# Substitutions in a minibinder against a winged helix-turn-helix regulator

The target was a bacterial winged helix-turn-helix transcriptional regulator, possibly a single domain of it.

Target sequence: MKPKTTRRVGAECLGFTARLLSRVISAVYDDALAGVGLKVSQFSLLNAIANGEDPRPAELAKSLAMDESTLSRNVARMCARGWLRLEPGTEDRRSHQITVSEKGMGLLRRGYPAWQRAQGQVIKRLGPQGVTALKSVTRKLRASS

Starting minibinder, 63 residues: DLEELAKEGKVEEGFKKALEEFKKNPTAENILWLAYFITEIQPKAEPGSPELIAKAIEALDDD

In silico complex, binder last:
């Protein structure tokens, strides 16, 4: 592969840009949440489940645009920490349901002030145009079918 | 199998089996069964439960 081609890919790949953006933003939240013992991915998942209209893992993965196997691993790890519970479905025992434990709810409450500080920092750094663009592009790409 | 172990309330045996199946074939279904038995073993913790949970975490992290 020619050096010019590798430099073009490095400079132009939107997939790489999106991953870099995610890592930089997540680091701000992770730093703030470290004192509570959480990563932003865990805080967000606790919040999504606590707010959840559908506690089923497959539906949760779909709503979060996550691979099912990746979601399941995260759920299993959080169950091991006592933050989540997995219960059998009433209609189908393979239709598991996820709930946030009392310990998980406590972490969510304690993490909220740290999340707020990180949220404010990210908003300040992105500026109002950056925040609007980020939300708009995400909504547009998820609505594509 | 895992459904029958869960039905019979054999939580520790089910946990060990679920961990085994996950290591063989880490499908979403096998991972969720492991998560189920992780959940069940904690409320009824026995002397070996913290060690079993640690093994599950290690396996999930190594995958």

The site on the target comprised a helix from Glu68 to Ala80, a strand from Leu84 to Glu87 and the following loop through His96. The binder met it mainly with its third and fourth helices. All structures and binding effects described here are computed predictions, not measurements.

Each variant was compared with the working design, the best obtained up to that point. Substituted residues always belong to the binder.

## 1. Tyr36 to Phe

Changing Tyr36 to Phe in the third helix left predicted binding about the same, and the variant was set aside. Tyrosine had rested on target Pro88, while phenylalanine also reached Leu86 and His96. Elsewhere, binder Glu29 lost its salt bridge to target Arg94. The hydroxyl appeared dispensable.

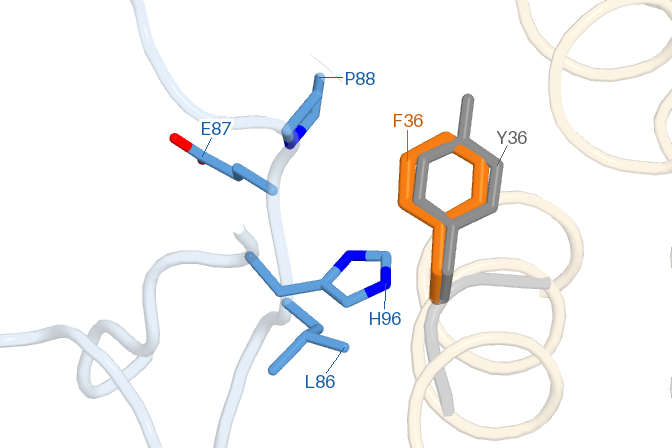
Tyr36 to Phe near target Leu86, Pro88 and His96, with the old side chain gray, the new one orange and target residues blue. Dashes in these pictures mark polar contacts in a single prediction; some don't hold up in repeat predictions, and the text doesn't count them.

## 2. Gln42 to Arg

Gln42 to Arg made no appreciable predicted difference and was not retained. A hydrogen bond to the backbone of target Cys79 gave way to one with the Ala80 backbone, plus packing against Ala80 and Gly82. Either long polar side chain could apparently serve at this helix end.

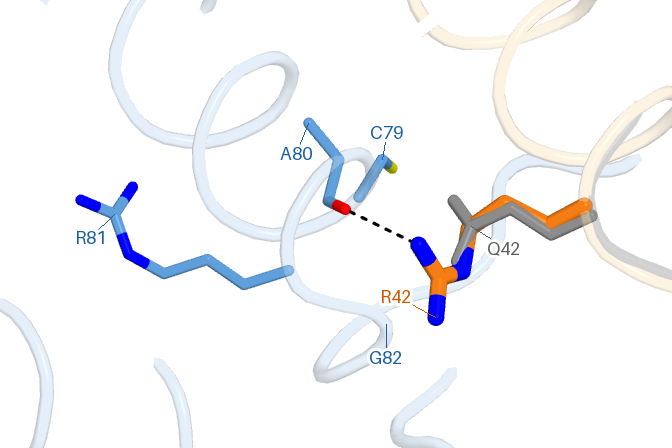
Gln42 to Arg beside target Cys79, Ala80 and Gly82.

## 3. Ala6 to Asp and Thr39 to Tyr

The variant combining Ala6 to Asp and Thr39 to Tyr was predicted to bind more weakly and was dropped. It could not be placed reliably on the target. Ala6, in the first helix, had only grazed target Arg93, whereas Thr39 lay against Arg85 and hydrogen-bonded to the Leu86 backbone. A bulky ring might have crowded that strand, but neither substitution was tested alone.

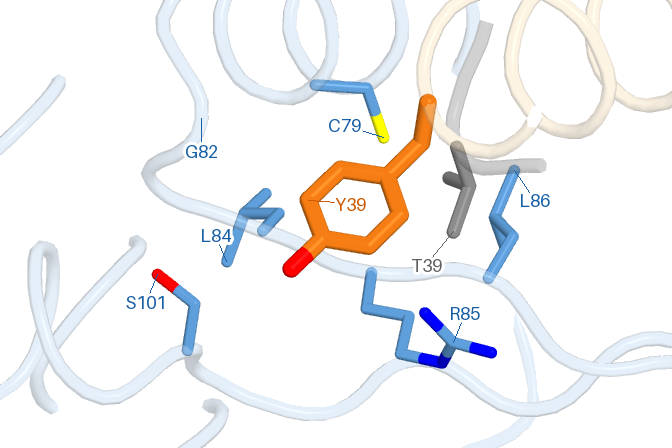
Thr39 to Tyr near target Leu84, Arg85 and Leu86.

## 4. Glu3 to Tyr, Leu32 to Phe, Asp61 to Ser and Asp63 to Glu

Together, Glu3 to Tyr, Leu32 to Phe, Asp61 to Ser and Asp63 to Glu weakened predicted binding and were discarded. Glu3, Asp61 and Asp63 had formed salt bridges with target Arg94, Arg77 and Arg73, respectively, and Leu32 had nestled against Pro57, Ser72 and Leu86. With no dependable model of the complex, lost charge could not be distinguished from crowding as the cause.

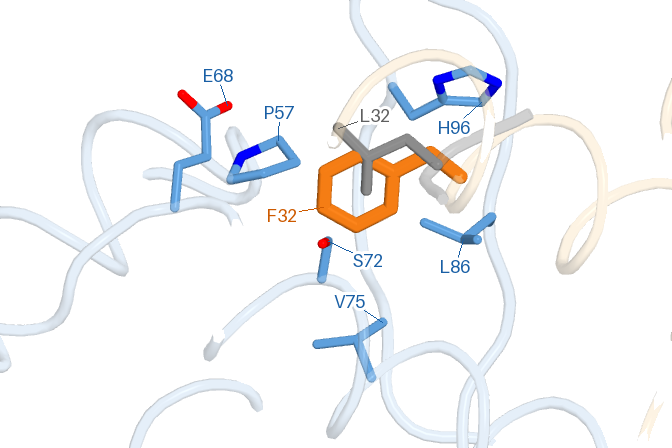
Leu32 to Phe among target Pro57, Ser72, Leu86 and His96.

## 5. Pro43 to Glu and Ala45 to Lys

With Pro43 to Glu and Ala45 to Lys, the binder was predicted to bind more tightly, and this became the working design. Pro43, in the third helix, had only brushed target Arg85; glutamate formed a salt bridge with it. Loop position 45 made no lasting contact before or after, and binder Glu29 lost its pairing with target Arg94. The new charge pair was a plausible explanation, although it was not isolated.

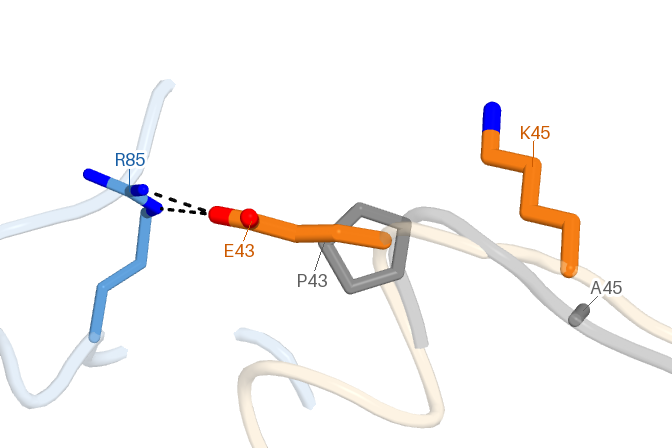
Pro43 to Glu and Ala45 to Lys, with target Arg85.

## 6. Ile38 to Thr

Ile38 to Thr gave a variant expected to bind more weakly, so isoleucine stayed. From the third helix it had covered target Cys79 and Ala80. The variant's placement was uncertain, but smaller, more polar threonine probably suited this nonpolar patch less well.

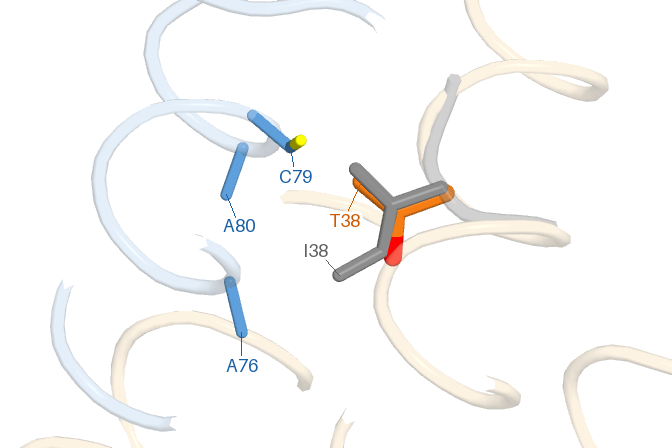
Ile38 to Thr facing target Ala76, Cys79 and Ala80.

## 7. Ile53 to Gln

Replacing Ile53 with Gln in the fourth helix had little effect on computed binding and was not adopted. Isoleucine's packing on target Ala80 dwindled to a glancing contact, and binder Asp61 lost its salt bridge to target Arg77. Neither interaction seemed essential.

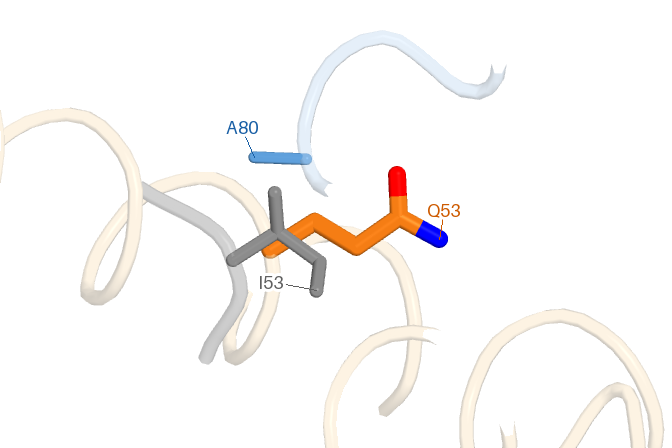
Ile53 to Gln next to target Ala80.

## 8. Leu60 to Gln

The Leu60 to Gln variant was predicted to bind much more weakly and was rejected. Leucine, in the fourth helix, had lain against target Ala76 and Arg77, with its backbone hydrogen-bonded to Arg77. No trustworthy arrangement emerged for the variant. Because glutamine keeps the same backbone, the loss of nonpolar packing was the likelier cause.

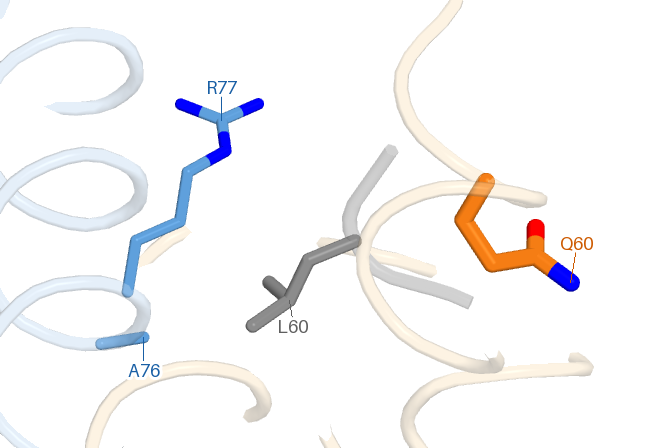
Leu60 to Gln near target Ala76 and Arg77, with the variant laid onto the earlier design's pose.

## 9. Ile38 to Lys

Ile38 to Lys sharply weakened predicted binding and was also rejected. The complex could not be modelled with confidence. Lysine would put a charge where isoleucine had covered target Cys79 and Ala80, and together with the threonine result this suggested a need for a hydrophobic side chain.

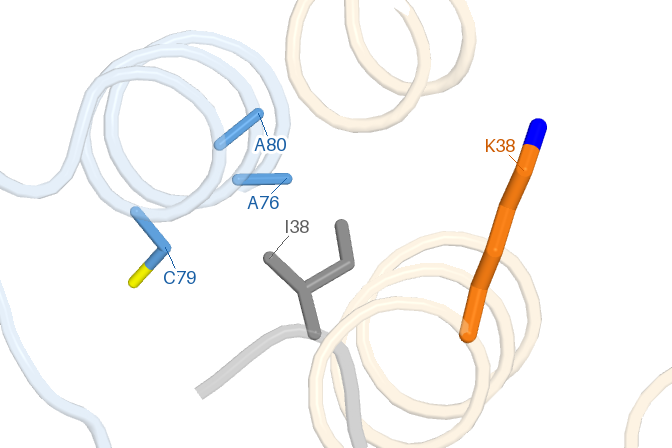
Ile38 to Lys near target Cys79 and Ala80, with the variant superimposed on the earlier design's pose.

## 10. Gln42 to Ser

Predicted binding held steady after Gln42 to Ser, which was not kept. Glutamine had hydrogen-bonded to the backbone of target Cys79 and Ala80, while the shorter serine scarcely reached Cys79. Those bonds apparently added little, perhaps because water could replace them.

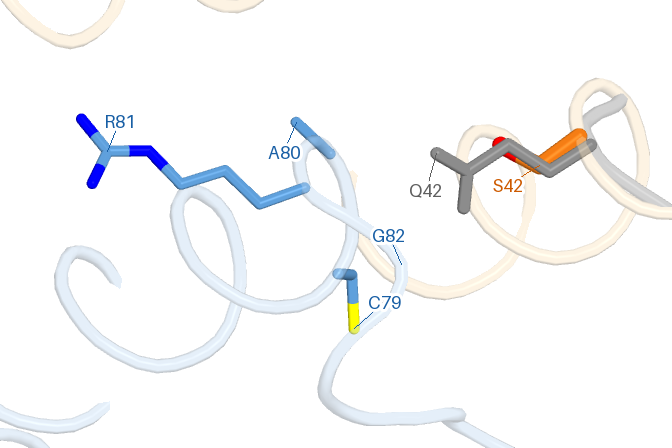
Gln42 to Ser beside target Cys79 and Ala80.

## 11. Ala35 to Gly

Ala35 to Gly was predicted to make the binder bind more tightly and entered the working design. The alanine, in the third helix, had pressed on target Ala76; glycine only skimmed Ala76, Cys79 and Leu86. Binder Leu32 gained contact with target His96. Glycine usually destabilizes a helix, but removing the methyl group may have let the surfaces settle closer.

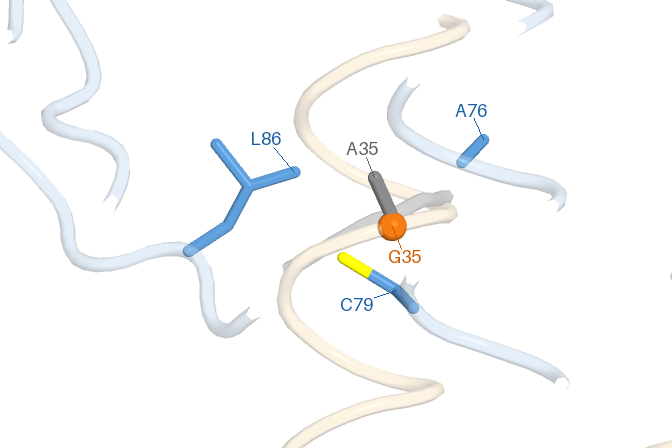
Ala35 to Gly opposite target Ala76, Cys79 and Leu86.

## 12. Glu3 to Arg

Glu3 to Arg, in the first helix, tightened predicted binding and was carried forward. Glutamate had by then been resting on target Arg93, whereas arginine hydrogen-bonded to the Gly89 backbone. That bond may have helped, but the contacts did not fully explain the gain. Arginine sat near the like charge of target Arg94, binder Glu40 approached target Glu87, and binder Thr39 lost its hydrogen bond to target Leu86.

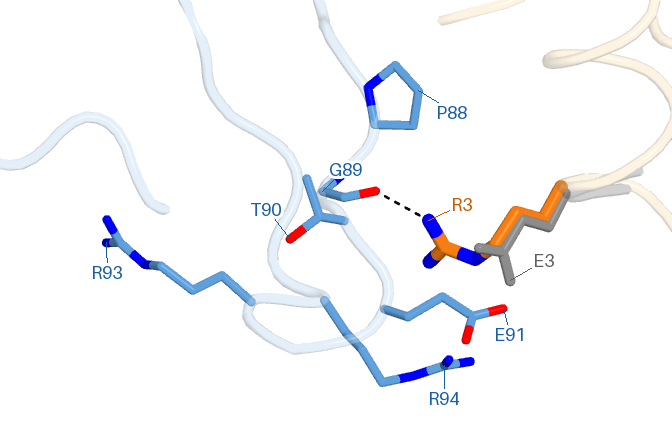
Glu3 to Arg by target Gly89, Arg93 and Arg94.

## 13. Ala28 to Pro

Ala28 to Pro was neutral for predicted binding and was not adopted at this stage. Proline kept alanine's contact with target Glu68 and added Ser69, while binder Glu40 no longer sat near target Glu87. Proline is often tolerated at the start of a helix, as it was here in the third.

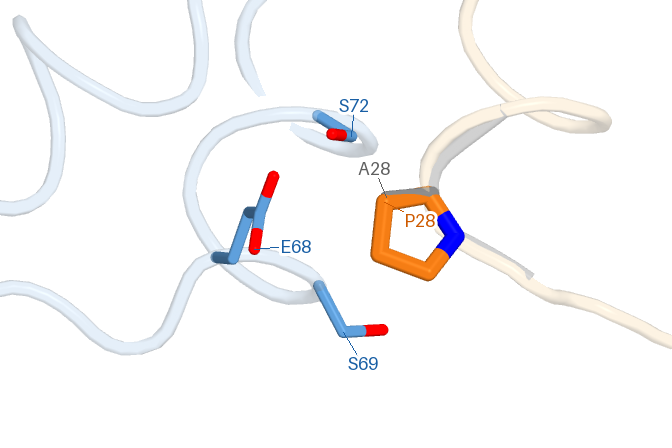
Ala28 to Pro near target Glu68, Ser69 and Ser72.

## 14. Asp63 to Asn

After Asp63 to Asn at the C-terminus, computed binding was essentially unchanged, as was the working design. The salt bridge to target Arg73 was replaced by a hydrogen bond from the binder backbone, suggesting that the side-chain charge was unnecessary.

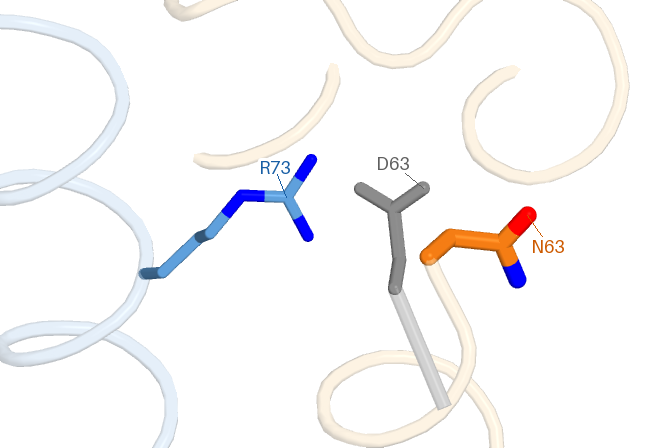
Asp63 to Asn with target Arg73.

## 15. Gly35 to Gln

Gly35 to Gln produced a variant predicted to bind far more weakly, and glycine was retained. No convincing bound arrangement was found. Glutamine probably could not fit against target Ala76, Cys79 and Leu86, where even alanine had fared worse than glycine.

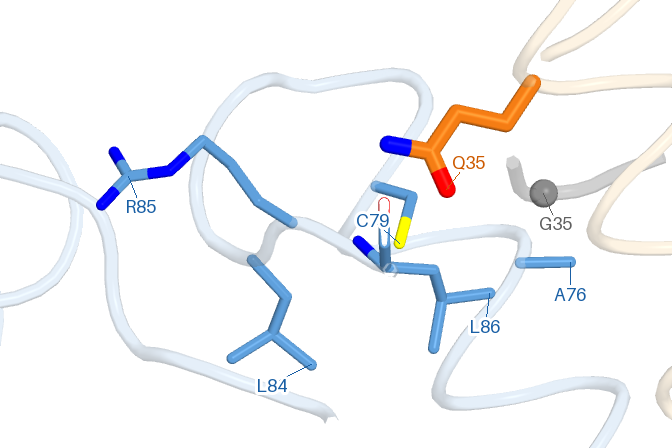
Gly35 to Gln facing target Ala76, Cys79 and Leu86.

## 16. Ala28 to Gln

Ala28 to Gln barely altered predicted binding and was set aside. Glutamine preserved the packing on target Glu68 and added hydrogen bonds to Glu68 and Ser72. Binder Thr39 regained its bond to the target Leu86 backbone, while binder Gln42 stopped packing on target Ala80. Extra hydrogen bonds thus brought no net advantage.

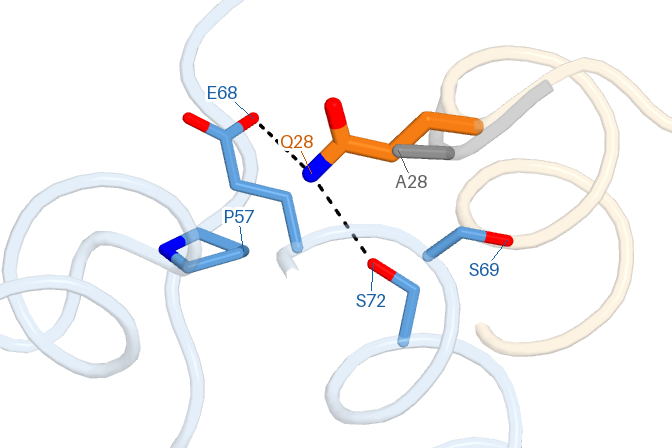
Ala28 to Gln beside target Glu68 and Ser72.

## 17. Ala28 to Pro, Ile31 to Thr, Gln42 to Ile and Asp63 to Asn

The combination of Ala28 to Pro, Ile31 to Thr, Gln42 to Ile and Asp63 to Asn was predicted to bind more tightly and became the working design. Pro28 still met target Glu68, and Thr31, like isoleucine, lay against Ser72 and Arg73. Ile42 kept contact with target Ala80 without glutamine's hydrogen bonds, and Asn63 traded the Arg73 salt bridge for a faint contact.

Pro28 and Asn63 had each been neutral alone. Threonine may have suited its polar neighbours, or isoleucine the nonpolar Ala80, but no single substitution could be credited.

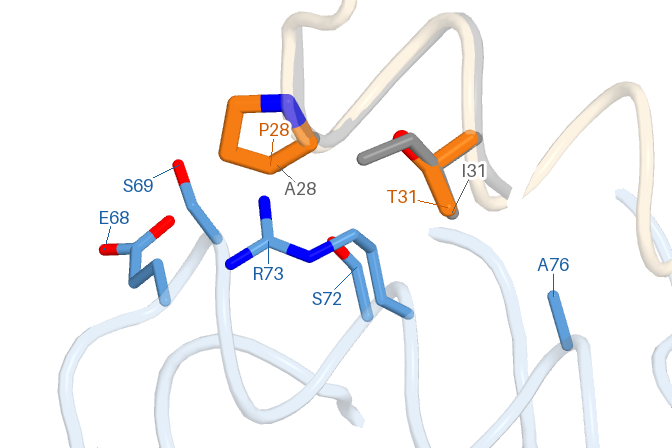
Ile31 to Thr and Ala28 to Pro along target Glu68, Ser72 and Arg73.

## 18. Arg3 to Glu and Gly35 to Pro

Pairing Arg3 to Glu with Gly35 to Pro greatly weakened predicted binding, and both were discarded. The model gave no reliable placement. Glutamate could not donate arginine's hydrogen bond to the target Gly89 backbone, and a mid-helix proline could both distort the binder and crowd target Ala76, Cys79 and Leu86. Their contributions were not separated.

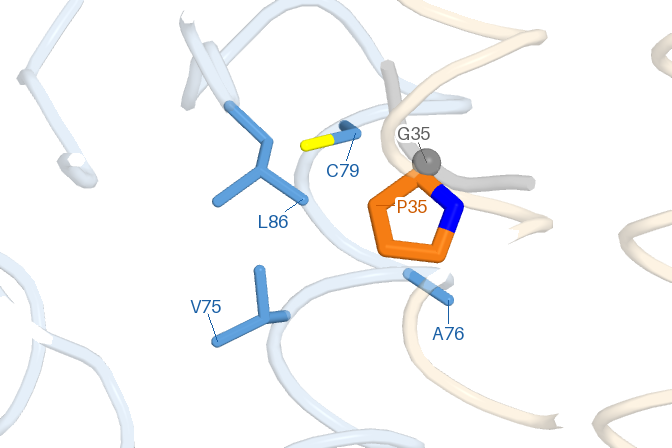
Gly35 to Pro near target Ala76, Cys79 and Leu86.

## 19. Lys55 to Ala

Lys55 to Ala left expected binding much as it was and was not kept. This fourth-helix position had no sustained contact with the target in either form.

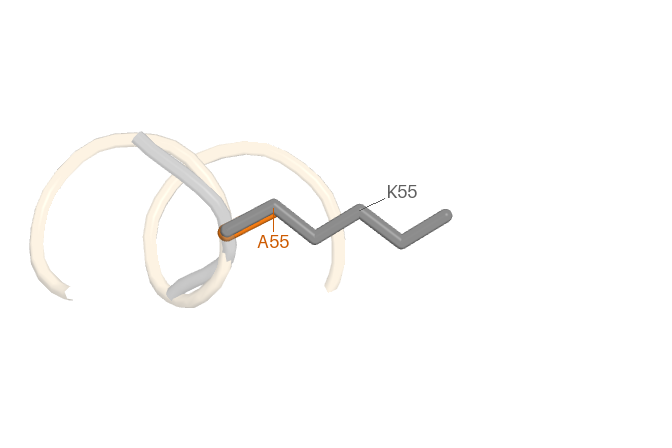
Lys55 to Ala, with no target residue close enough to be drawn.

## The final design and the target's preferences

The best design was variant 17, which carried Arg3, Pro28, Thr31, Gly35, Ile42, Glu43, Lys45 and Asn63. It was predicted to bind far more tightly than the starting design, with a confidently modelled interface.

Final sequence: DLRELAKEGKVEEGFKKALEEFKKNPTPENTLWLGYFITEIIEKKEPGSPELIAKAIEALDDN

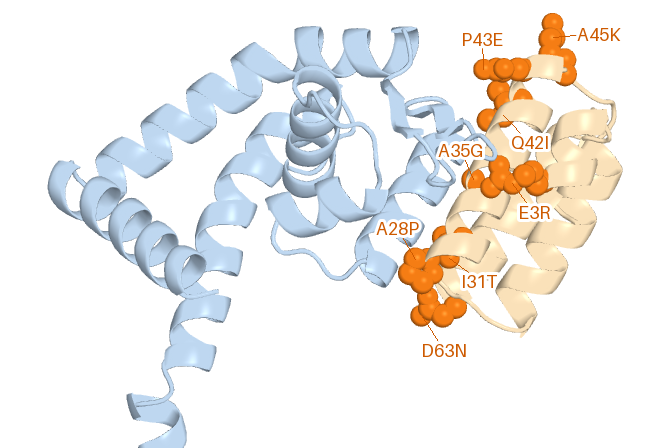
The final complex, with the target pale blue, the binder pale orange and side chains that differ from the start as orange spheres.

The predictions favored a hydrophobic centre, with binder Ile38 over target Cys79 and Ala80 and binder Leu60 against Arg73, Ala76 and Arg77. Between the target's helix and strand, glycine was preferred at binder position 35. Binder Leu32, Trp33 and Tyr36 extended the packing across target Pro57, Leu86, Pro88 and His96, although of these only position 36 was varied alone.

Around this centre, the favored design placed Arg3 at the target Gly89 backbone and paired binder Lys7, Glu43 and Asp61 with target Glu91, Arg85 and Arg77, respectively. Binder positions 28, 42, 53, 55 and 63 tolerated change, and gaining or losing hydrogen bonds at the edge often mattered little. The predictions argued most clearly against polar or charged side chains at binder positions 38 and 60, and against added bulk at position 35.